# Mutating a nanobody against the Rep protein

The target was the Rep protein from Enterobacteriaceae.

Target sequence: PDARWMFLTLTVRNCAIGELGEILNRMNAAFQRLKDRKEFRPVQGWIRTTEVTRSSDGSAHPHFHTLMMVPPSMLSGDGYVKHARWVELWRECLRVSYDPNVDVQAVKPRKP

Starting nanobody: QVQLVESGGGLVQPGGSLRLSCAASGFTFSSYIMTWVRQAPGKGPEWIATIFTDGGTIYDDSTKGRFTISRDNAKNTLYLQMTSLKPEDTALYYCAKLDFKKGGDYNFNSDYRGPGTQVTVSS

In silico complex, binder last:
């Protein structure tokens, strides 16, 4: 059957530049925990990249951009994961007490 | 065996353009989704764009509108047309074959990529 595509953006709150290495390590460990959660199991493959943006106060805002190949059931069926659940999953995997920002979007490849 | 060889990089001034090529061999090129990724010194890999077997494309927001991914299945070649280049685009650019495996992890990494072509944007 046809594959579907999602972008998942996973963030943490801003951190000092000196903390960035530790924070990125924690994010990577959290992602490893996330991919083992039952909600992530239908994901058929992904490509993840790390982006760090800077705030005007000099702090860093690291995030993961993940392009995921998923079955249709993750968009509108038994595997669908609400935005709030993605936030909850990421918070649990990060092991933090605040709600991190998460963006999740279905994407359709544009034809030429 | 799978081989991917990138070319077309070089030194270019800000605002300039480059066209990168990725010559593929050792697999049925037209049957695979292909991806461009870049890596700047001291940074992790950064996804740029993906082109699907039917020609459909998706782009990362940071390069959307400036970079265009395309493929020529008859020539087993993947392309990245880059315009409006900025110093921040300086990186090693490499193409990658995205392998589909049933129930598996399709984590993109160096095992399915070429050696890359250097793009340097500087005056």
């Amino acid at each position: 059957p046809d594959a579907r595509w999602m972008f998942l953006t996973l963030t943490v709150r801003n951190c000092a530049i000196g903390e960035l290495g530790e924070i990125l390590n924690r994010m990577n460990a959290a992602f490893q925990r996330l991919k083992d959660r039952k909600e992530f199991r239908p994901v058929q493959g992904w490509i993840r990249t790390t982006e760090v943006t800077r705030s005007s106060d000099g702090s860093a805002h690291p995030h993961f951009h993940t392009l995921m190949m998923v079955p249709p059931s993750m968009l509108s069926g038994d595997g669908y994961v609400k935005h709030a659940r993605w936030v909850e999953l990421w918070r649990e995997c990060l092991r933090v007490s605040y709600d991190p920002n998460v963006d999740v979007q279905a994407v359709k490849p544009r034809k030429p | 065996q799978v081989q991917l060889v990138e070319s077309g990089g070089g030194l270019v001034q800000p605002g300039g353009s480059l066209r990168l090529s990725c010559a593929a061999s050792g697999f049925t090129f037209s049957s695979y989704i292909m991806t461009w990724v870049r890596q700047a010194p001291g940074k992790g890999p950064e996804w740029i764009a993906t082109i699907f077997t039917d020609g459909g494309t998706i782009y990362d927001d940071s390069t959307k509108g400036r970079f265009t991914i395309s493929r020529d299945n008859a020539k087993n070649t993947l392309y990245l047309q880059m315009t409006s280049l900025k110093p921040e685009d300086t990186a090693l650019y490499y193409c990658a074959k995205l392998d589909f495996k049933k129930g598996g992890d399709y984590n993109f990494n160096s095992d399915y990529r070429g050696p890359g072509t250097q793009v340097t944007v500087s005056s």

All structures and outcomes described here were predicted by computation, and none was measured in an experiment.

## The binder's three CDR loops

Round 1 applied p.Thr35Ser + p.Gly56Glu to CDR1 and CDR2 (residues are numbered sequentially along each chain). The starting nanobody could not be placed reliably on the target, so neither residue had known contacts. Predicted binding was weaker. The variant's placement was also uncertain, leaving no way to tell whether the lost methyl group or the added charge mattered.

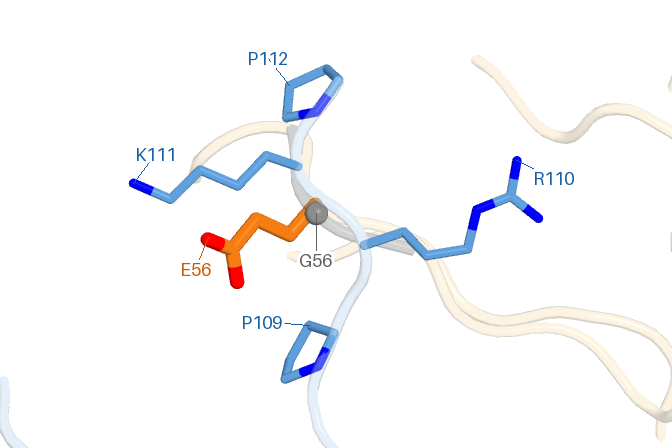
The p.Gly56Glu site, with the old residue in gray, the new side chain in orange and target Pro109, Arg110, Lys111 and Pro112 in blue. Throughout, dashed lines are the polar contacts of just the one model drawn; the discussion ignores those that don't recur across predictions.

Round 2 tried p.Phe100Met + p.Asp105Met, replacing an aromatic ring and an acid in CDR3, both without known partners. The pair was predicted to weaken binding. No dependable structure emerged to explain why.

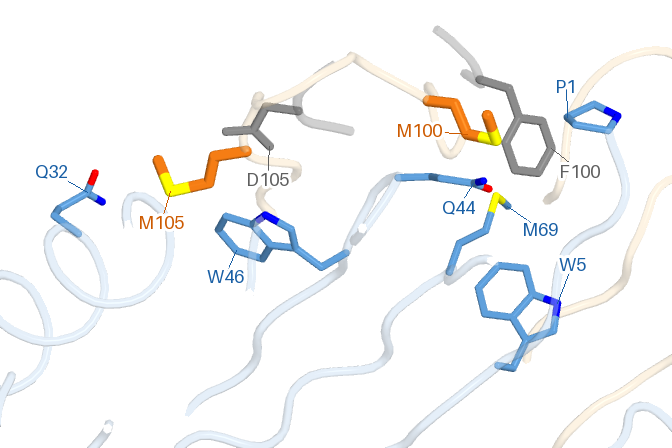
The p.Phe100Met + p.Asp105Met sites, with target residues including Trp5, Trp46 and Met69.

Round 3 made p.Gly56Arg, again with the glycine's contacts unknown. Predicted binding weakened, and the binding mode stayed unresolved. Both charges had now appeared here in weaker variants, hinting that side-chain bulk might be the difficulty.

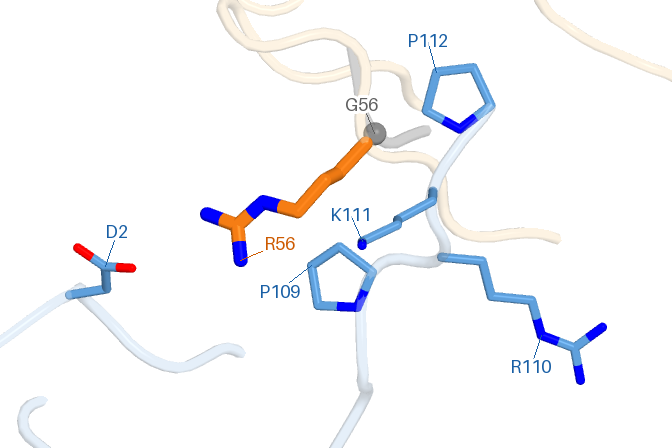
The p.Gly56Arg site, with target Asp2 and Pro109 through Pro112.

In round 4, p.Tyr106Ala removed a large CDR3 ring that had no assignable contacts. Predicted binding was essentially unchanged, and the starting design remained the current lead. The placement was still unreliable, but the tyrosine appeared dispensable.

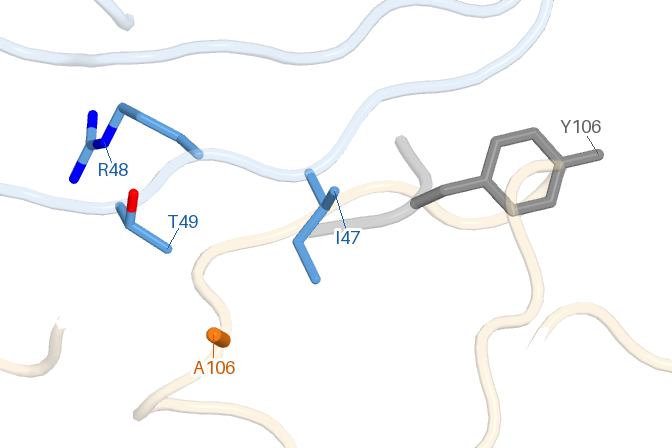
The p.Tyr106Ala site, with the old binder laid onto the new pose, and target Ile47, Arg48 and Thr49.

Round 5 combined p.Phe52Leu + p.Tyr106Thr, shrinking two aromatic residues with unknown contacts in CDR2 and CDR3. Predicted binding was much stronger, and the variant became the current lead. In a now well-defined complex, binder Leu52 rested against target Trp5 and Pro109, while binder Thr106 grazed target Gly45 and Trp46. Smaller side chains may have let the surfaces settle together, although this round alone could not separate the two mutations.

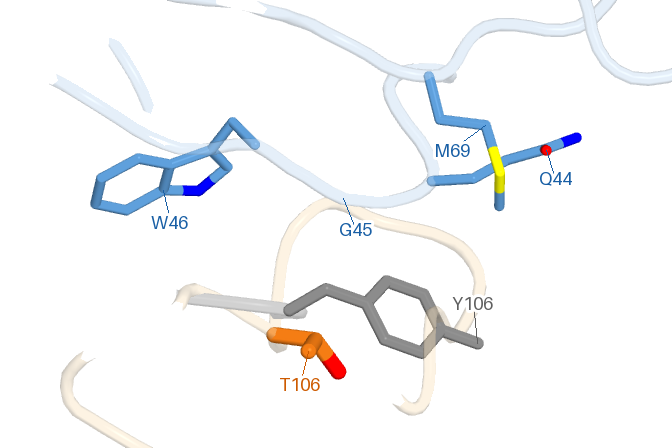
The p.Tyr106Thr site, with target Gln44, Gly45, Trp46 and Met69.

## CDR2 and the surface around target Pro109

Round 6 introduced p.Ile58His, where the isoleucine had nestled against target Trp5, Leu67 and Pro109. The mutation was predicted to weaken binding greatly. The binder no longer had a trustworthy placement, probably because a polar imidazole was a poor match for this hydrophobic patch.

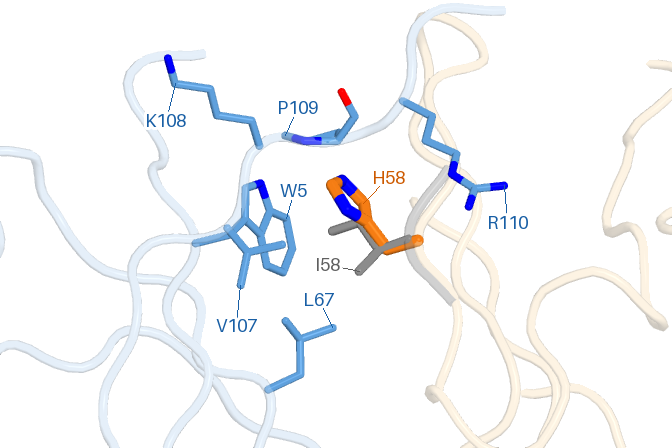
The p.Ile58His variant laid onto the earlier pose, with target residues including Trp5, Leu67 and Pro109.

Round 7 tested p.Gly56Val at a glycine that lightly touched target Pro109, Arg110 and Pro112. Predicted binding was much weaker, and the arrangement of the complex became uncertain. Together with the glutamate and arginine variants, this suggested that the position needed glycine's small size or its unusual backbone freedom.

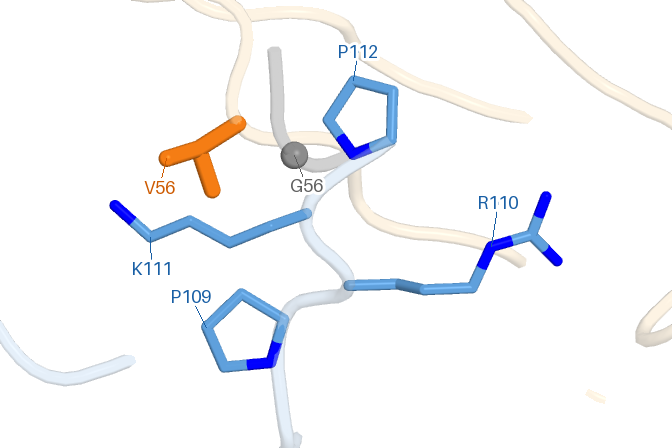
The p.Gly56Val site, with target Pro109 through Pro112.

## Around the target strand from Gln44 to Thr50

Round 8 made p.Thr106Ala, trimming the CDR3 residue that grazed target Gly45 and Trp46. Predicted binding stayed about the same, and the current lead kept its threonine. The alanine made only glancing contact with target Ile47 and Arg48. This variant differed from that of round 4 only by Leu52, yet fared far better, which pointed to p.Phe52Leu as the main source of the gain in round 5.

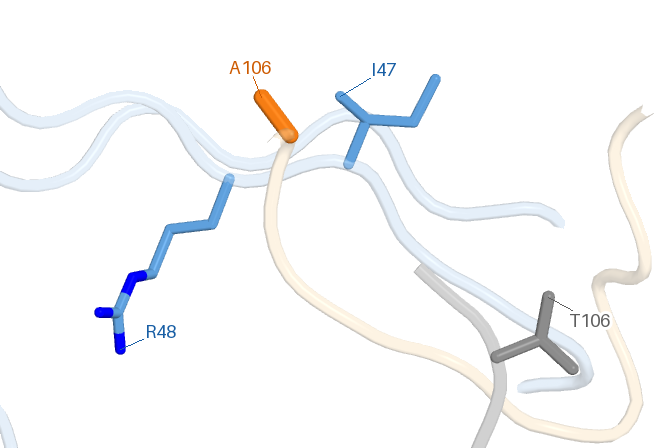
The p.Thr106Ala site, with the old binder laid onto the new pose, and target Ile47 and Arg48.

Round 9 paired p.Asp54Leu + p.Lys101Asp. In CDR2, Asp54 had brushed target Pro112, and in CDR3, Lys101 had brushed target Gln44 and Gly45. Weaker binding was predicted, with no reliable structure. Either removing one charge or reversing the other could have been responsible.

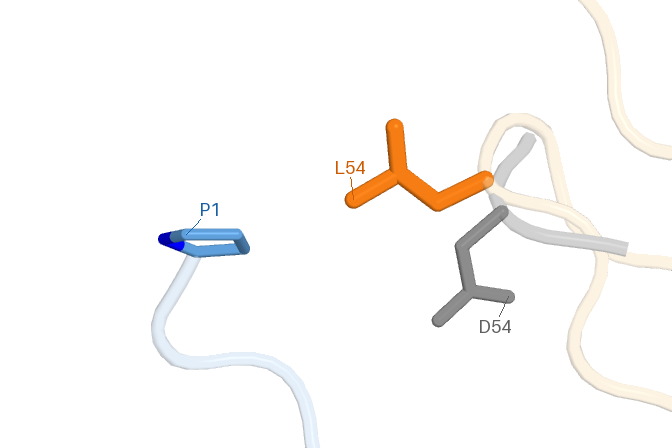
The p.Asp54Leu site, with target Pro1.

Round 10 changed the same lysine, beside target Gln44 and Gly45, through p.Lys101Thr. There was little change in predicted binding, and the mutation was not kept. The threonine skimmed target Gln44, binder Ile58 reached target Phe7, and binder Thr106 hydrogen-bonded to the backbone of target Arg48. These additions brought no evident benefit, and the lysine's positive charge seemed unnecessary.

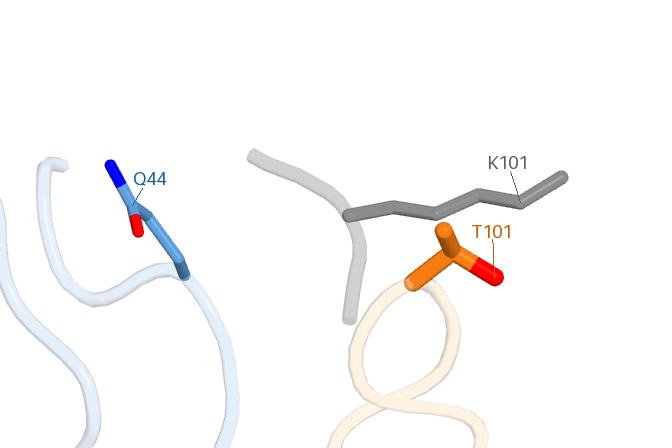
The p.Lys101Thr site, with target Gln44.

In round 11, p.Gly104Phe put a ring on a CDR3 residue that had lain loosely along target Val43 through Trp46. This was predicted to strengthen binding, and the variant became the current lead. Binder Phe104 packed against target Ile47 and formed backbone-to-backbone hydrogen bonds with target Trp46 and Arg48. Binder Ile58 and Thr106 gained the same contacts as in round 10, while binder Thr35 lost its packing against target Ile47.

Because those Ile58 and Thr106 contacts had not helped before, the gain more likely arose at Phe104 itself. Its ring could cover a hydrophobic side chain, while replacing a flexible glycine could steady the loop for pairing with the target strand.

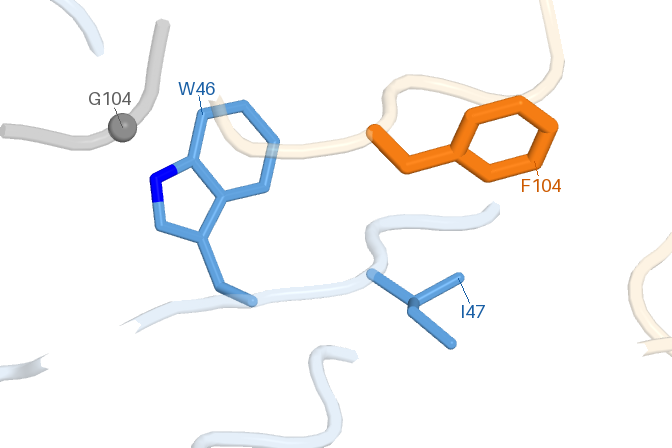
The p.Gly104Phe site, with the old binder laid onto the new pose, and target Trp46 and Ile47.

Round 12 tried p.Gly103Met + p.Thr106His. The glycine had made slight contact with target Trp46, and the threonine had bonded to the backbone of target Arg48 through both its backbone and its side chain. Predicted binding was weaker. The methionine lay against target Ile47, but the histidine found no stable partner. Binder Phe104 lost its backbone bonds, and binder Asn107 lost a hydrogen bond to target Thr50. Disrupted strand pairing probably outweighed the new packing, though neither mutation could be singled out.

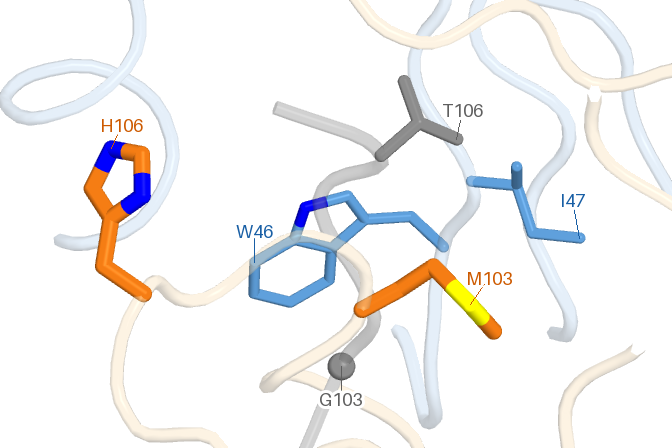
The p.Gly103Met + p.Thr106His sites, with the old binder laid onto the new pose, and target Trp46 and Ile47.

Round 13 applied p.Thr57Ile + p.Phe104Gly. In CDR2, Thr57 had shared a backbone hydrogen bond with target Arg110, while binder Phe104 had engaged target Trp46, Ile47 and Arg48. The combination was predicted to weaken binding. Binder Ile57 preserved the bond to Arg110, but Gly104 kept only the one to Arg48. Undoing round 11 could account for the decline, so the isoleucine's own effect remained unclear.

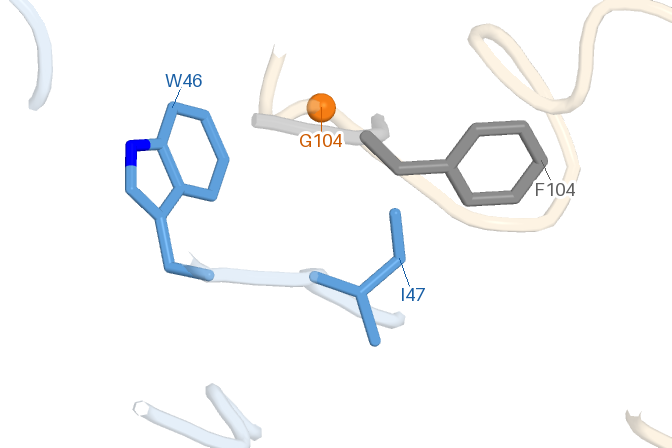
The p.Phe104Gly site, with target Trp46 and Ile47.

## The target's hydrophobic face and neighbouring loop

Round 14 tested p.Ile58Met at the residue seated against target Trp5, Phe7, Leu67 and Pro109. Binding was predicted to be weaker. The methionine traded target Phe7 for Val107, and binder Phe100 lost its packing against target Trp5, Trp46 and Ile47. Hydrophobicity alone was apparently insufficient, and isoleucine's compact, branched shape may have helped position the neighbouring CDR3.

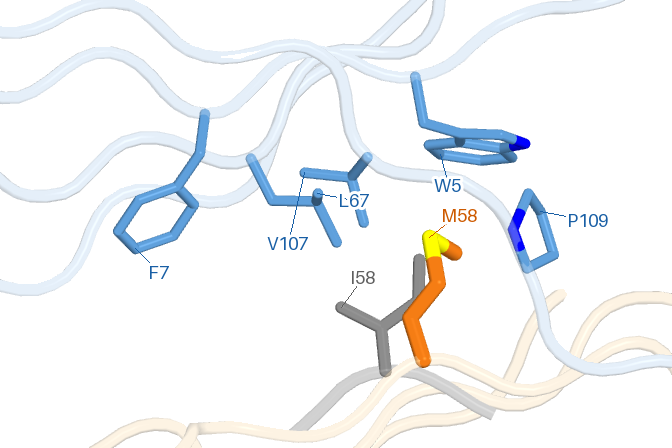
The p.Ile58Met site, with target Trp5, Phe7, Leu67, Val107 and Pro109.

Round 15 made p.Thr57Trp, enlarging the residue whose backbone bonded to target Arg110. Predicted binding weakened. The tryptophan kept that bond and leaned on the arginine, binder Asp54 gained a salt bridge with target Lys111, and binder Asn107 bonded to the backbone of target Thr50. However, the backbone of binder framework residue Trp47 lost its hydrogen bond to target Thr49. The bulky ring may have shifted the binder, but the contacts did not clearly explain the result.

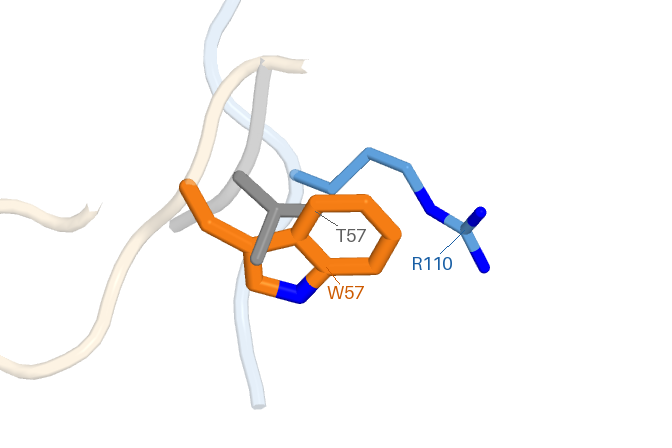
The p.Thr57Trp site, with target Arg110.

In round 16, p.Asn109Leu replaced a CDR3 residue that had no persistent contact with the target. Much stronger binding was predicted, and this variant became the current lead. The leucine itself only grazed target Ile47. Elsewhere, binder Ile58 reached target Val107, binder Lys102 formed a backbone-to-backbone bond with target Trp46, and binder Thr106 packed against target Ile47. Binder Leu98 lost its packing against that isoleucine, and binder Asn107 its bond to target Thr50.

So light a direct contact seemed too little to explain the gain. The leucine more plausibly acted indirectly, favoring a CDR3 shape that paired more fully with the target strand.

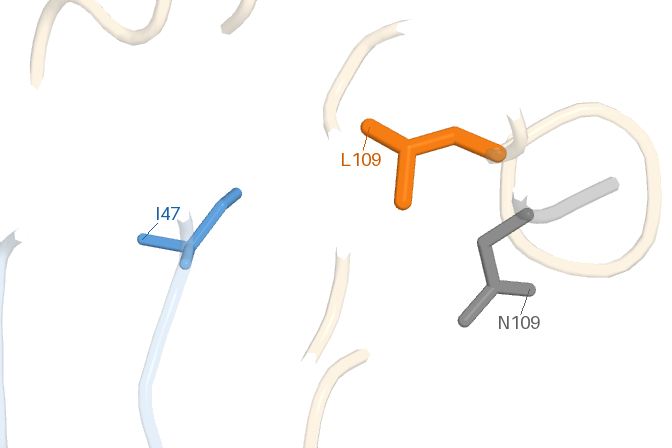
The p.Asn109Leu site, with target Ile47.

Round 17 introduced p.Phe100Leu, where the CDR3 ring had sat among target Trp5, Gly45, Trp46, Ile47 and Met69. The mutation was predicted to weaken binding sharply. Of those partners the leucine retained only Met69, and binder Ile58 lost target Val107. The exchange that had helped at position 52 probably left too small a side chain to span this broader patch.

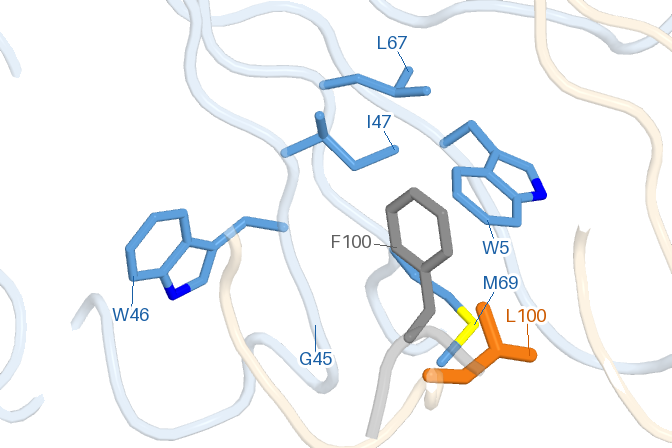
The p.Phe100Leu site, with target Trp5, Gly45, Trp46, Ile47, Leu67 and Met69.

## The interface as a whole

The best design came from round 16 and carried p.Phe52Leu + p.Gly104Phe + p.Tyr106Thr + p.Asn109Leu. Its predicted binding was far stronger than that of the starting nanobody, and its interface was modelled with confidence.

Final nanobody: QVQLVESGGGLVQPGGSLRLSCAASGFTFSSYIMTWVRQAPGKGPEWIATILTDGGTIYDDSTKGRFTISRDNAKNTLYLQMTSLKPEDTALYYCAKLDFKKGFDTNFLSDYRGPGTQVTVSS

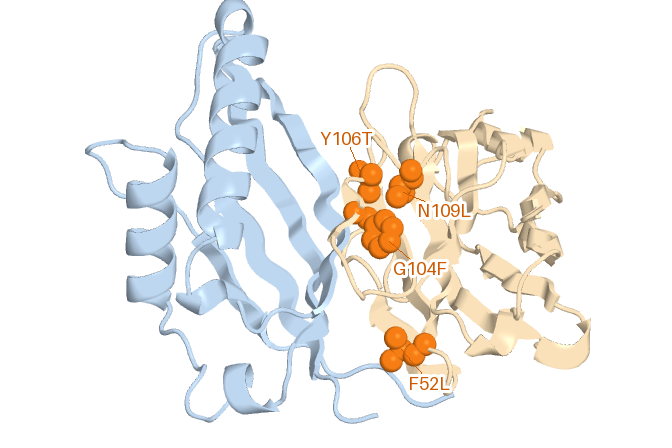
The final complex, with the target in pale blue, the binder in pale orange and side chains that differ from the start as orange spheres.

The predictions favored closely fitted hydrophobic side chains over the target face formed by Trp5, Phe7, Ile47, Leu67, Met69 and Pro109. On the binder, that meant leucine at 52, branched isoleucine at 58 and an aromatic ring at 100, supported by Ile33 and framework Trp47.

They also favored backbone pairing. Binder Lys102, Phe104 and Thr106 bonded along target Trp46 and Arg48, with the ring at 104 covering target Ile47 and binder Asp105 forming a salt bridge to target Arg48. A small residue suited binder position 106, and leucine suited 109 despite little direct contact. At the target's C-terminal loop, binder Thr57 and Tyr59 held Arg110.

The changes to avoid, by these predictions, were a side chain at binder position 56, a bulky ring at 57, a polar or flexible replacement at 58, a smaller side chain at 100, and CDR3 mutations that gained packing at the expense of backbone pairing with the target strand.